The target is integration host factor subunit beta, from bacteria.

Target sequence: MIRSELIAKIAEENPHLFQRDVEKIVNTIFEEIIEAMARGDRVELRGFGAFSVKKRDARTGRNPRTGTSVAVDEKHVPFFKTGKLLRDRLNGGEE

Starting binder: SSPHEEDNEEELDELAEAMTMVLQALQEGDEEGAAENLLKFANAFAILMRRDKEAARELLSELEEDIEKSKGNPIAVAVLTLMKITVESVLNQ

Backbone model:
């Protein structure tokens, strides 16, 4: 789906909001998050989660036909993980 | 058919995976993949909140506090606000 369709679906599921408020949320996520991740910034949602970047090291692969080495460049891979507060509240605070 | 109907680990994993896919799709310029996964993120969170509305009410208070403390970081505010509106919708059903 395209961005405008996403905004409409979220607004439809949240009738207590104006569509312009949903637009702001979605546009901020789409337009700003990649620049922050490109800088290596960690974005904290405190107890709900965090965005971070993992560094995948440069390495040597193999061409399976010839057996010759092929360089694989270093890559930065963004990821999100849920936070301890969120997990603890949903799991009853034990184990 | 499990004796534990509140198996939140699968949905927590889907929550993390969906947002991770949003990030990776945007990094690759795949806005349609990002949009689909952001909706999956919101839906997974809604499922979790609907399963335990008492926890959802407590989390709503925490979301409001965290949004206030995250002013100055528009990304954090945006994602936390998406989570907050989802909780509000669940609690108003």
């Amino acid at each position: 789906m395209i961005r405008s369709e996403l905004i409409a679906k979220i607004a439809e599921e949240n009738p207590h909001l104006f569509q312009r408020d949903v637009e702001k949320i979605v546009n901020t996520i789409f337009e700003e998050i990649i620049e922050a991740m490109a800088r290596g910034d960690r974005v904290e949602l405190r107890g709900f989660g965090a965005f971070s970047v993992k560094k995948r090291d440069a390495r040597t692969g193999r061409n399976p036909r010839t057996g010759t080495s092929v360089a694989v460049d270093e890559k930065h891979v963004p990821f999100f993980k849920t936070g301890k507060l969120l997990r603890d509240r949903l799991n009853g605070g034990e184990e | 058919s499990s004796p534990h109907e509140e198996d939140n680990e699968e949905e927590l994993d889907e929550l993390a995976e969906a947002m991770t896919m949003v990030l990776q799709a945007l990094q690759e310029g795949d806005e349609e993949g990002a949009a689909e996964n952001l909706l999956k993120f919101a839906n997974a969170f809604a499922i979790l909140m609907r399963r335990d509305k008492e926890a959802a009410r407590e989390l709503l208070s925490e979301l409001e506090e965290d949004i206030e403390k995250s002013k100055g970081n528009p990304i954090a505010v945006a994602v936390l606000t998406l989570m907050k509106i989802t909780v509000e919708s669940v609690l108003n059903q």

Every structure and binding effect described here is a computed prediction, and nothing has been measured.

## Helices 2 and 4

What do A34→E, F41→H, M49→E and A78→G do to the starting binder, our first reference? The design underperforms badly in silico. It has no reliable pose, so its contacts are unknown. A34 and M49 originally lie against target F30 and L90, and charges may be unwelcome beside those hydrophobic residues.

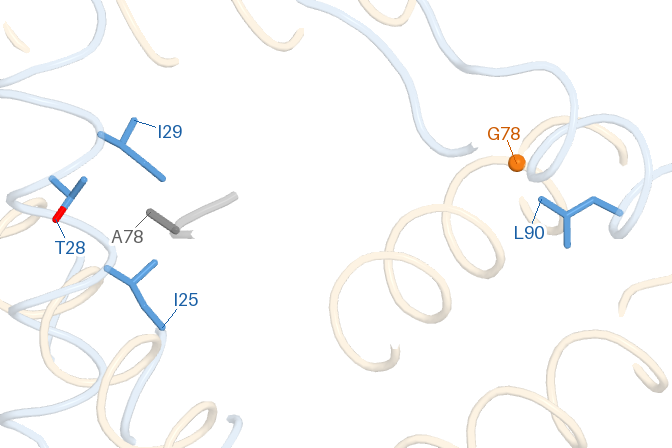
A78→G, overlaid on the starting pose near target I25, T28 and I29, with the old side chain gray, the new one orange and the target blue. Throughout, dashed lines are the polar contacts of just the one model drawn; a bond that most other predictions lack is treated as absent in the text.

## Two phenylalanines

How do L23→F, L59→M, L82→F and E88→T fare? In silico, they underperform by a wide margin. Binder F82 reaches target I25 and I29, but F23 loses target F79, and T88 drops the hydrogen bond to target H16. Binder E58 also loses its salt bridge to target R89. Any of these could contribute.

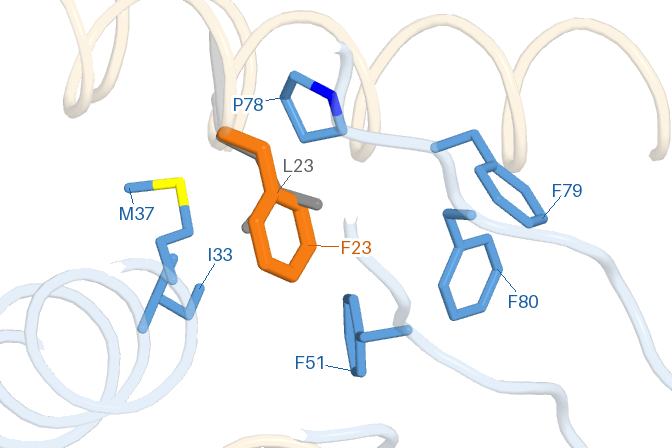
L23→F among target I33, F51, P78 and F79.

## Positions 24 and 76

What about Q24→R with A76→F? This pair underperforms in silico. Binder R24 hydrogen-bonds to the backbone of target P78, and F76 settles against target E44 and L45. Meanwhile, binder M19 loses target F51 and L23 loses target F79, which may outweigh the gains.

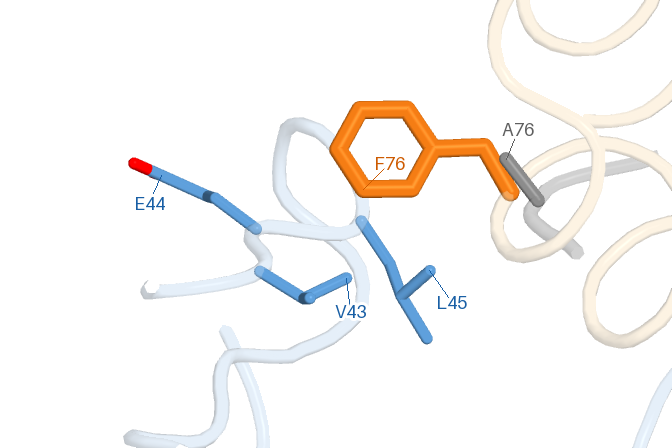
A76→F beside target V43, E44 and L45.

## Serine and leucine

Do A35→S and I75→L make a difference? The design outperforms in silico and becomes the reference. Binder S35 keeps alanine's contacts with target M1 and L6. L75 still meets target E32, I33 and V43 and adds F51. Leucine's shape may suit this largely hydrophobic patch, though neither change is tested alone.

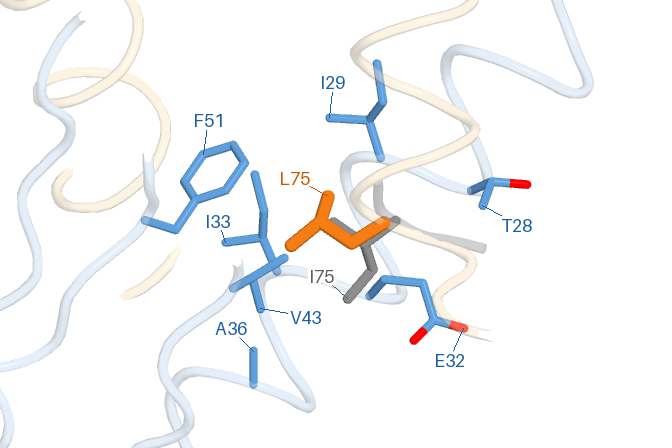
I75→L with target E32, I33, V43 and F51.

## Larger side chains

What happens with Q24→W, S35→I, D66→W and S89→Y? The result underperforms heavily in silico. Binder W66 cannot keep the salt bridge to target R46, and Y89 gives up hydrogen bonds to target E13, N14 and H16. I35 reaches target R3, I7 and F30, while binder E32 leaves target M1 and I2, suggesting that the bulk displaces a neighbor.

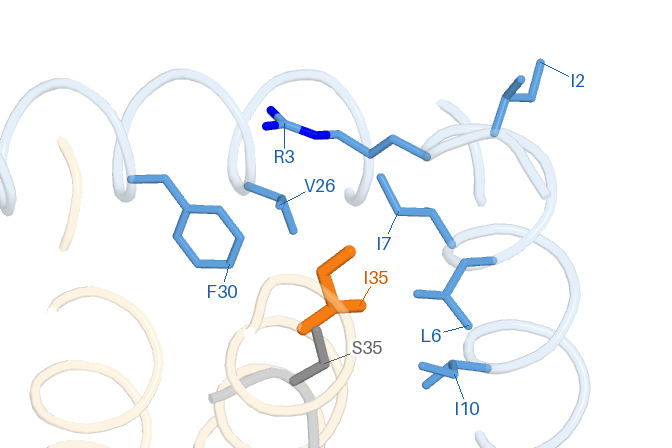
S35→I near target R3, L6, I7 and F30.

## Two positive charges

Where do L39→R, E58→K, P74→M and L82→I lead? They sharply underperform in silico, and no dependable pose emerges. In the reference, binder L39 touches target K9 and E58 pairs with target R89. Both changes would put like charges together, a plausible but unconfirmed cause.

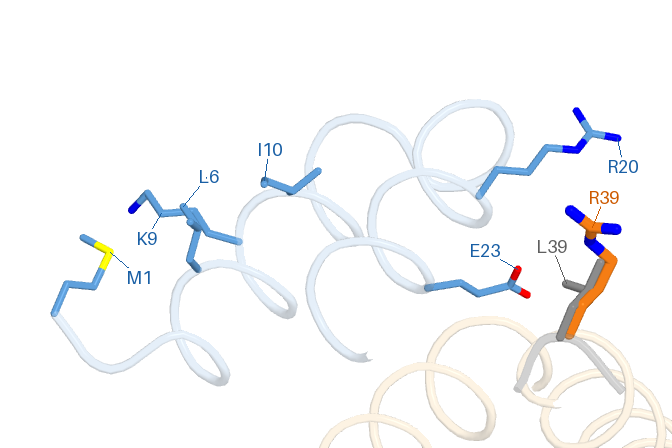
L39→R near target M1, L6 and K9.

## Two tryptophans

How does the binder take H4→L, M19→W, A78→G and M83→W? It underperforms the reference in silico. Binder W19 trades target F51 and F80 for I29 and I33, and neighboring T20 loses its hydrogen bond to the target F80 backbone. G78 has little contact left. The large ring at 19 may unseat this part of helix 1.

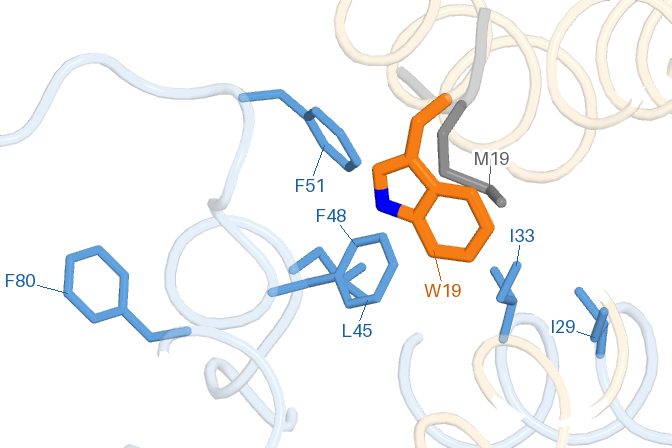
M19→W among target I29, I33, F51 and F80.

## Shorter at 62 and 85

What comes of E62→D and I85→A? Together they outperform in silico, and both carry forward. Binder D62 keeps the salt bridge to target R89 and the contacts with F48 and L85. A85 retains target L17 but leaves N14. Binder D66 gains a hydrogen bond to the target G47 backbone, so the shorter side chains may allow a closer fit.

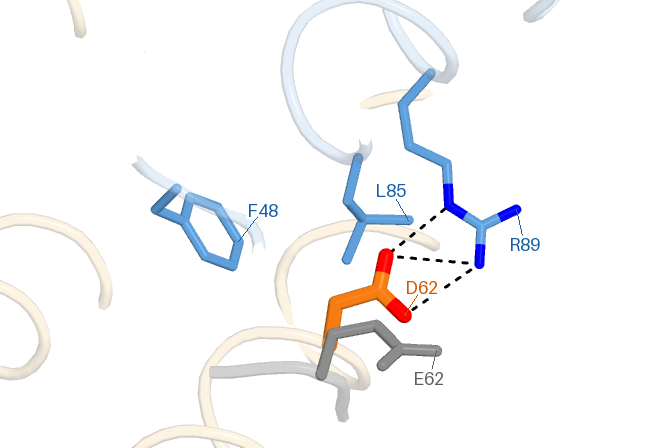
E62→D beside target F48, L85 and R89.

## Methionine and glutamine

How about L12→M and D62→Q? The design underperforms markedly in silico. Binder L12 nestles against target L86, R87 and L90, whereas M12 keeps only R87. Neutral Q62 replaces the salt bridge to target R89 with a hydrogen bond. Lost hydrophobic packing and lost charge pairing are both reasonable explanations.

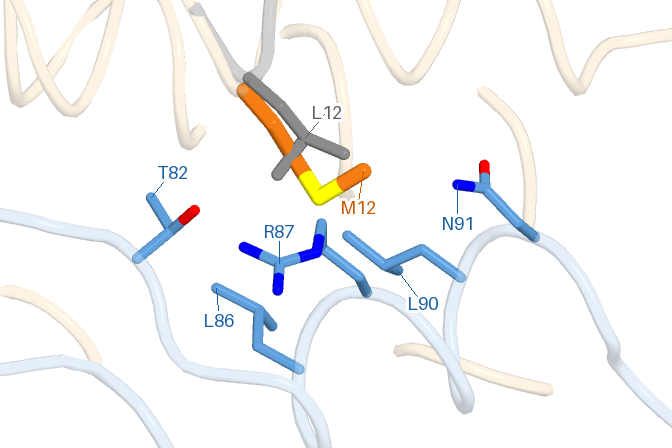
L12→M near target L86, R87 and L90.

## One change in each helix

What follows from L23→A, E31→D, L59→I and V79→S? This combination outperforms in silico and takes over as the reference. Binder A23 keeps only target P78, and S79 only target L45. D31 preserves the salt bridge to target R3, and I59 swaps target L86 for L90. Binder V22 newly meets target F30, hinting at repacking, but the contacts do not clearly explain the gain.

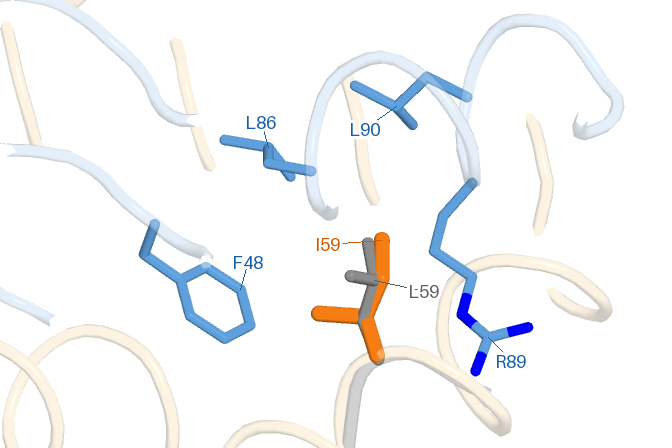
L59→I among target F48, L86, R89 and L90.

## Two alanines

What is the effect of D66→A with L82→A? The design roughly matches the reference in silico, so neither change is kept. Binder A66 loses the salt bridge to target R46 and the hydrogen bond to G47, but stays on F48. A82 leaves target I10. The lost interactions appear dispensable here.

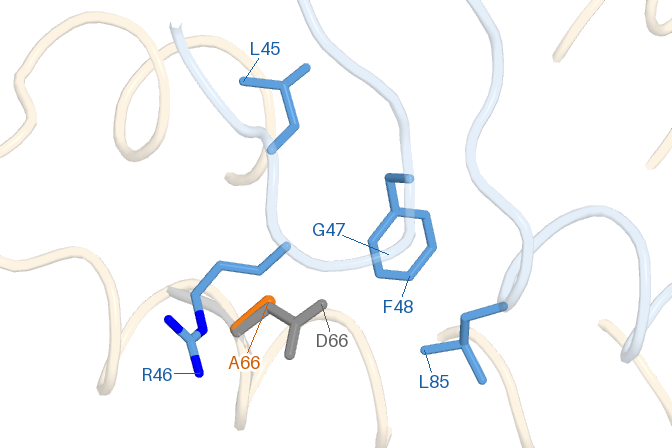
D66→A beside target R46, G47 and F48.

## Helices 1 and 2 and a loop

Do E5→T, L15→V, L39→A and N73→V shift the prediction? In silico they come out about level, and the reference stays. Binder T5 removes a like-charge encounter with target E94, and V15 still touches target T82. A39 loses target L6, and V73 loses the hydrogen bond to the target E44 backbone. These effects may be small or may cancel.

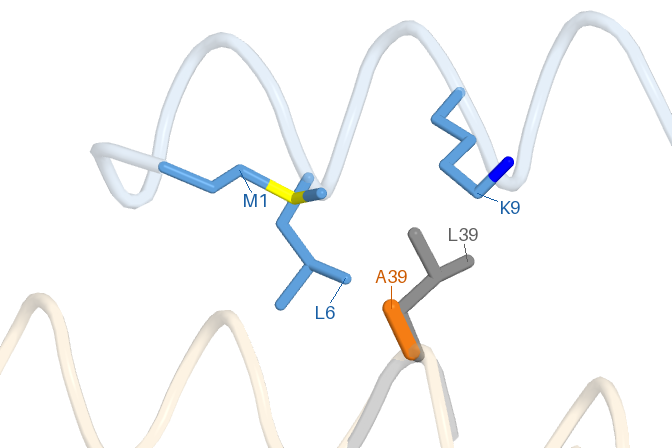
L39→A with target M1, L6 and K9.

## Three rings and a valine

How do S35→F, E58→W, A76→W and M83→V perform? They underperform severely in silico. Binder F35 spreads across target R3, I7, V26 and F30, while D31 loses its salt bridge to R3. W58 touches target R89 but cannot pair with its charge. As with isoleucine, bulk at 35 may disturb nearby contacts.

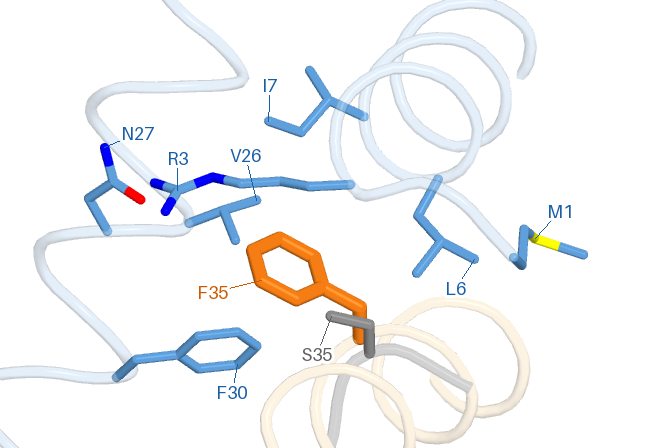
S35→F among target R3, L6, I7, V26 and F30.

## Valine and methionine

What do E32→V and A78→M bring? The design holds about even in silico and is not adopted. Binder V32 touches target M1 and I2 just as glutamate does. M78 extends from target T28 to I25 and I29, yet this added packing brings no evident predicted benefit.

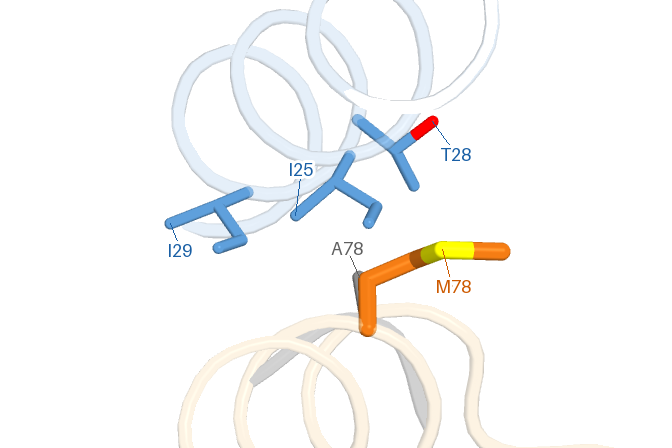
A78→M against target I25, T28 and I29.

## Positions 36 and 66

What if E36→K accompanies D66→A? Performance in silico is essentially unchanged, and the reference stands. Binder K36 loses the hydrogen bond to the target M1 backbone, and A66 again gives up target R46 and G47. This further suggests that the acid at 66 is optional.

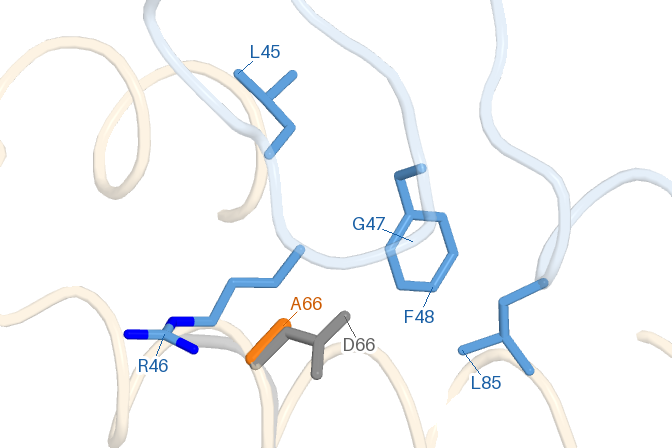
D66→A near target R46, G47 and F48.

## Across helices 1 to 3

How does the binder respond to L15→N, L26→I, L48→D and E58→T? It underperforms by a long way in silico. Binder I26 keeps target F30, I33 and I34, but N15 leaves target T82 and T58 loses target R89. D48 puts a charge against target L90, and binder N8 loses its hydrogen bond to that residue's backbone. Polar groups probably suit this hydrophobic patch poorly.

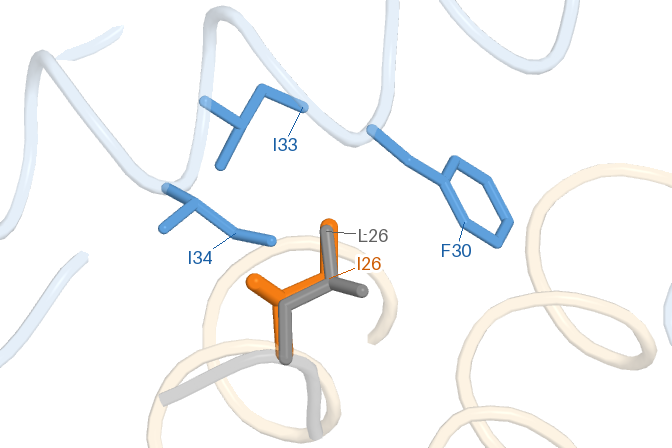
L26→I beside target F30, I33 and I34.

## Leucine and histidine

What results from M19→L and F45→H? The pair greatly underperforms in silico. Binder L19 keeps target F80 but loses F51, as tryptophan does. The more polar H45 leaves target L86, and binder I59 and D62 both lose target F48. Hydrophobic packing seems to suffer in several places, though the two changes cannot be separated.

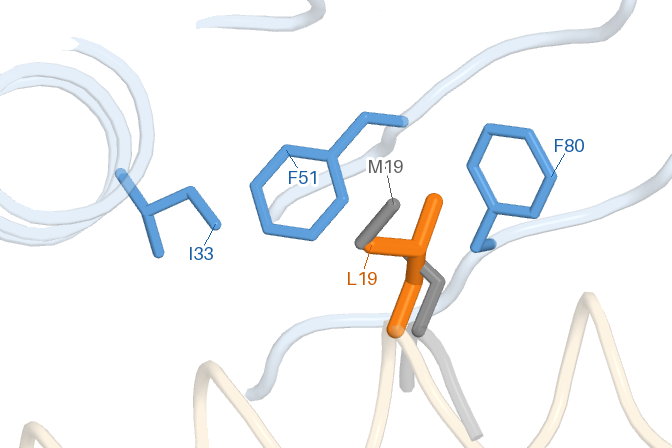
M19→L near target I33, F51 and F80.

## What the predictions favor

The best design carries A35→S, I75→L, E62→D, I85→A, L23→A, E31→D, L59→I and V79→S. It far outperforms the start in silico, with a confidently predicted interface.

Final binder: SSPHEEDNEEELDELAEAMTMVAQALQEGDDEGASENLLKFANAFAILMRRDKEAAREILSDLEEDIEKSKGNPLAVASLTLMKATVESVLNQ

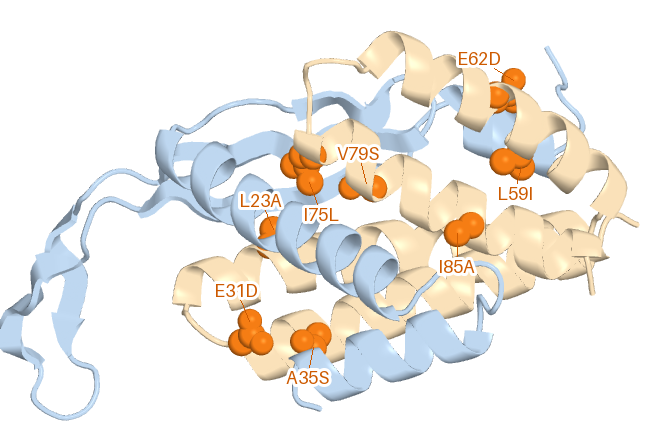
The final complex, with the target pale blue, the binder pale orange and the side chains that differ from the start as orange spheres.

The predictions favor hydrophobic side chains that fit the target's nonpolar patches. Binder L12, F45 and L48 cover target L86 and L90. M19 spans target F51 and F80, and L75 reaches target I33 and F51. L26 and L38 meet target F30, while I59, L63 and M83 surround target F48.

Among polar contacts, they favor acids at binder 58 and 62, facing target R89, and retain one at 31, facing target R3. Small residues work well at binder 23, 35, 79 and 85, while 32, 36 and 66 appear to have some freedom.

Since the changes come in groups, the cautions are inferences. The predictions argue against bulk at binder 35, replacing M19 with leucine or tryptophan, removing the acids facing target R89, and putting charges against target F30 or L90. Adding contacts with a larger side chain is not enough to improve predicted binding.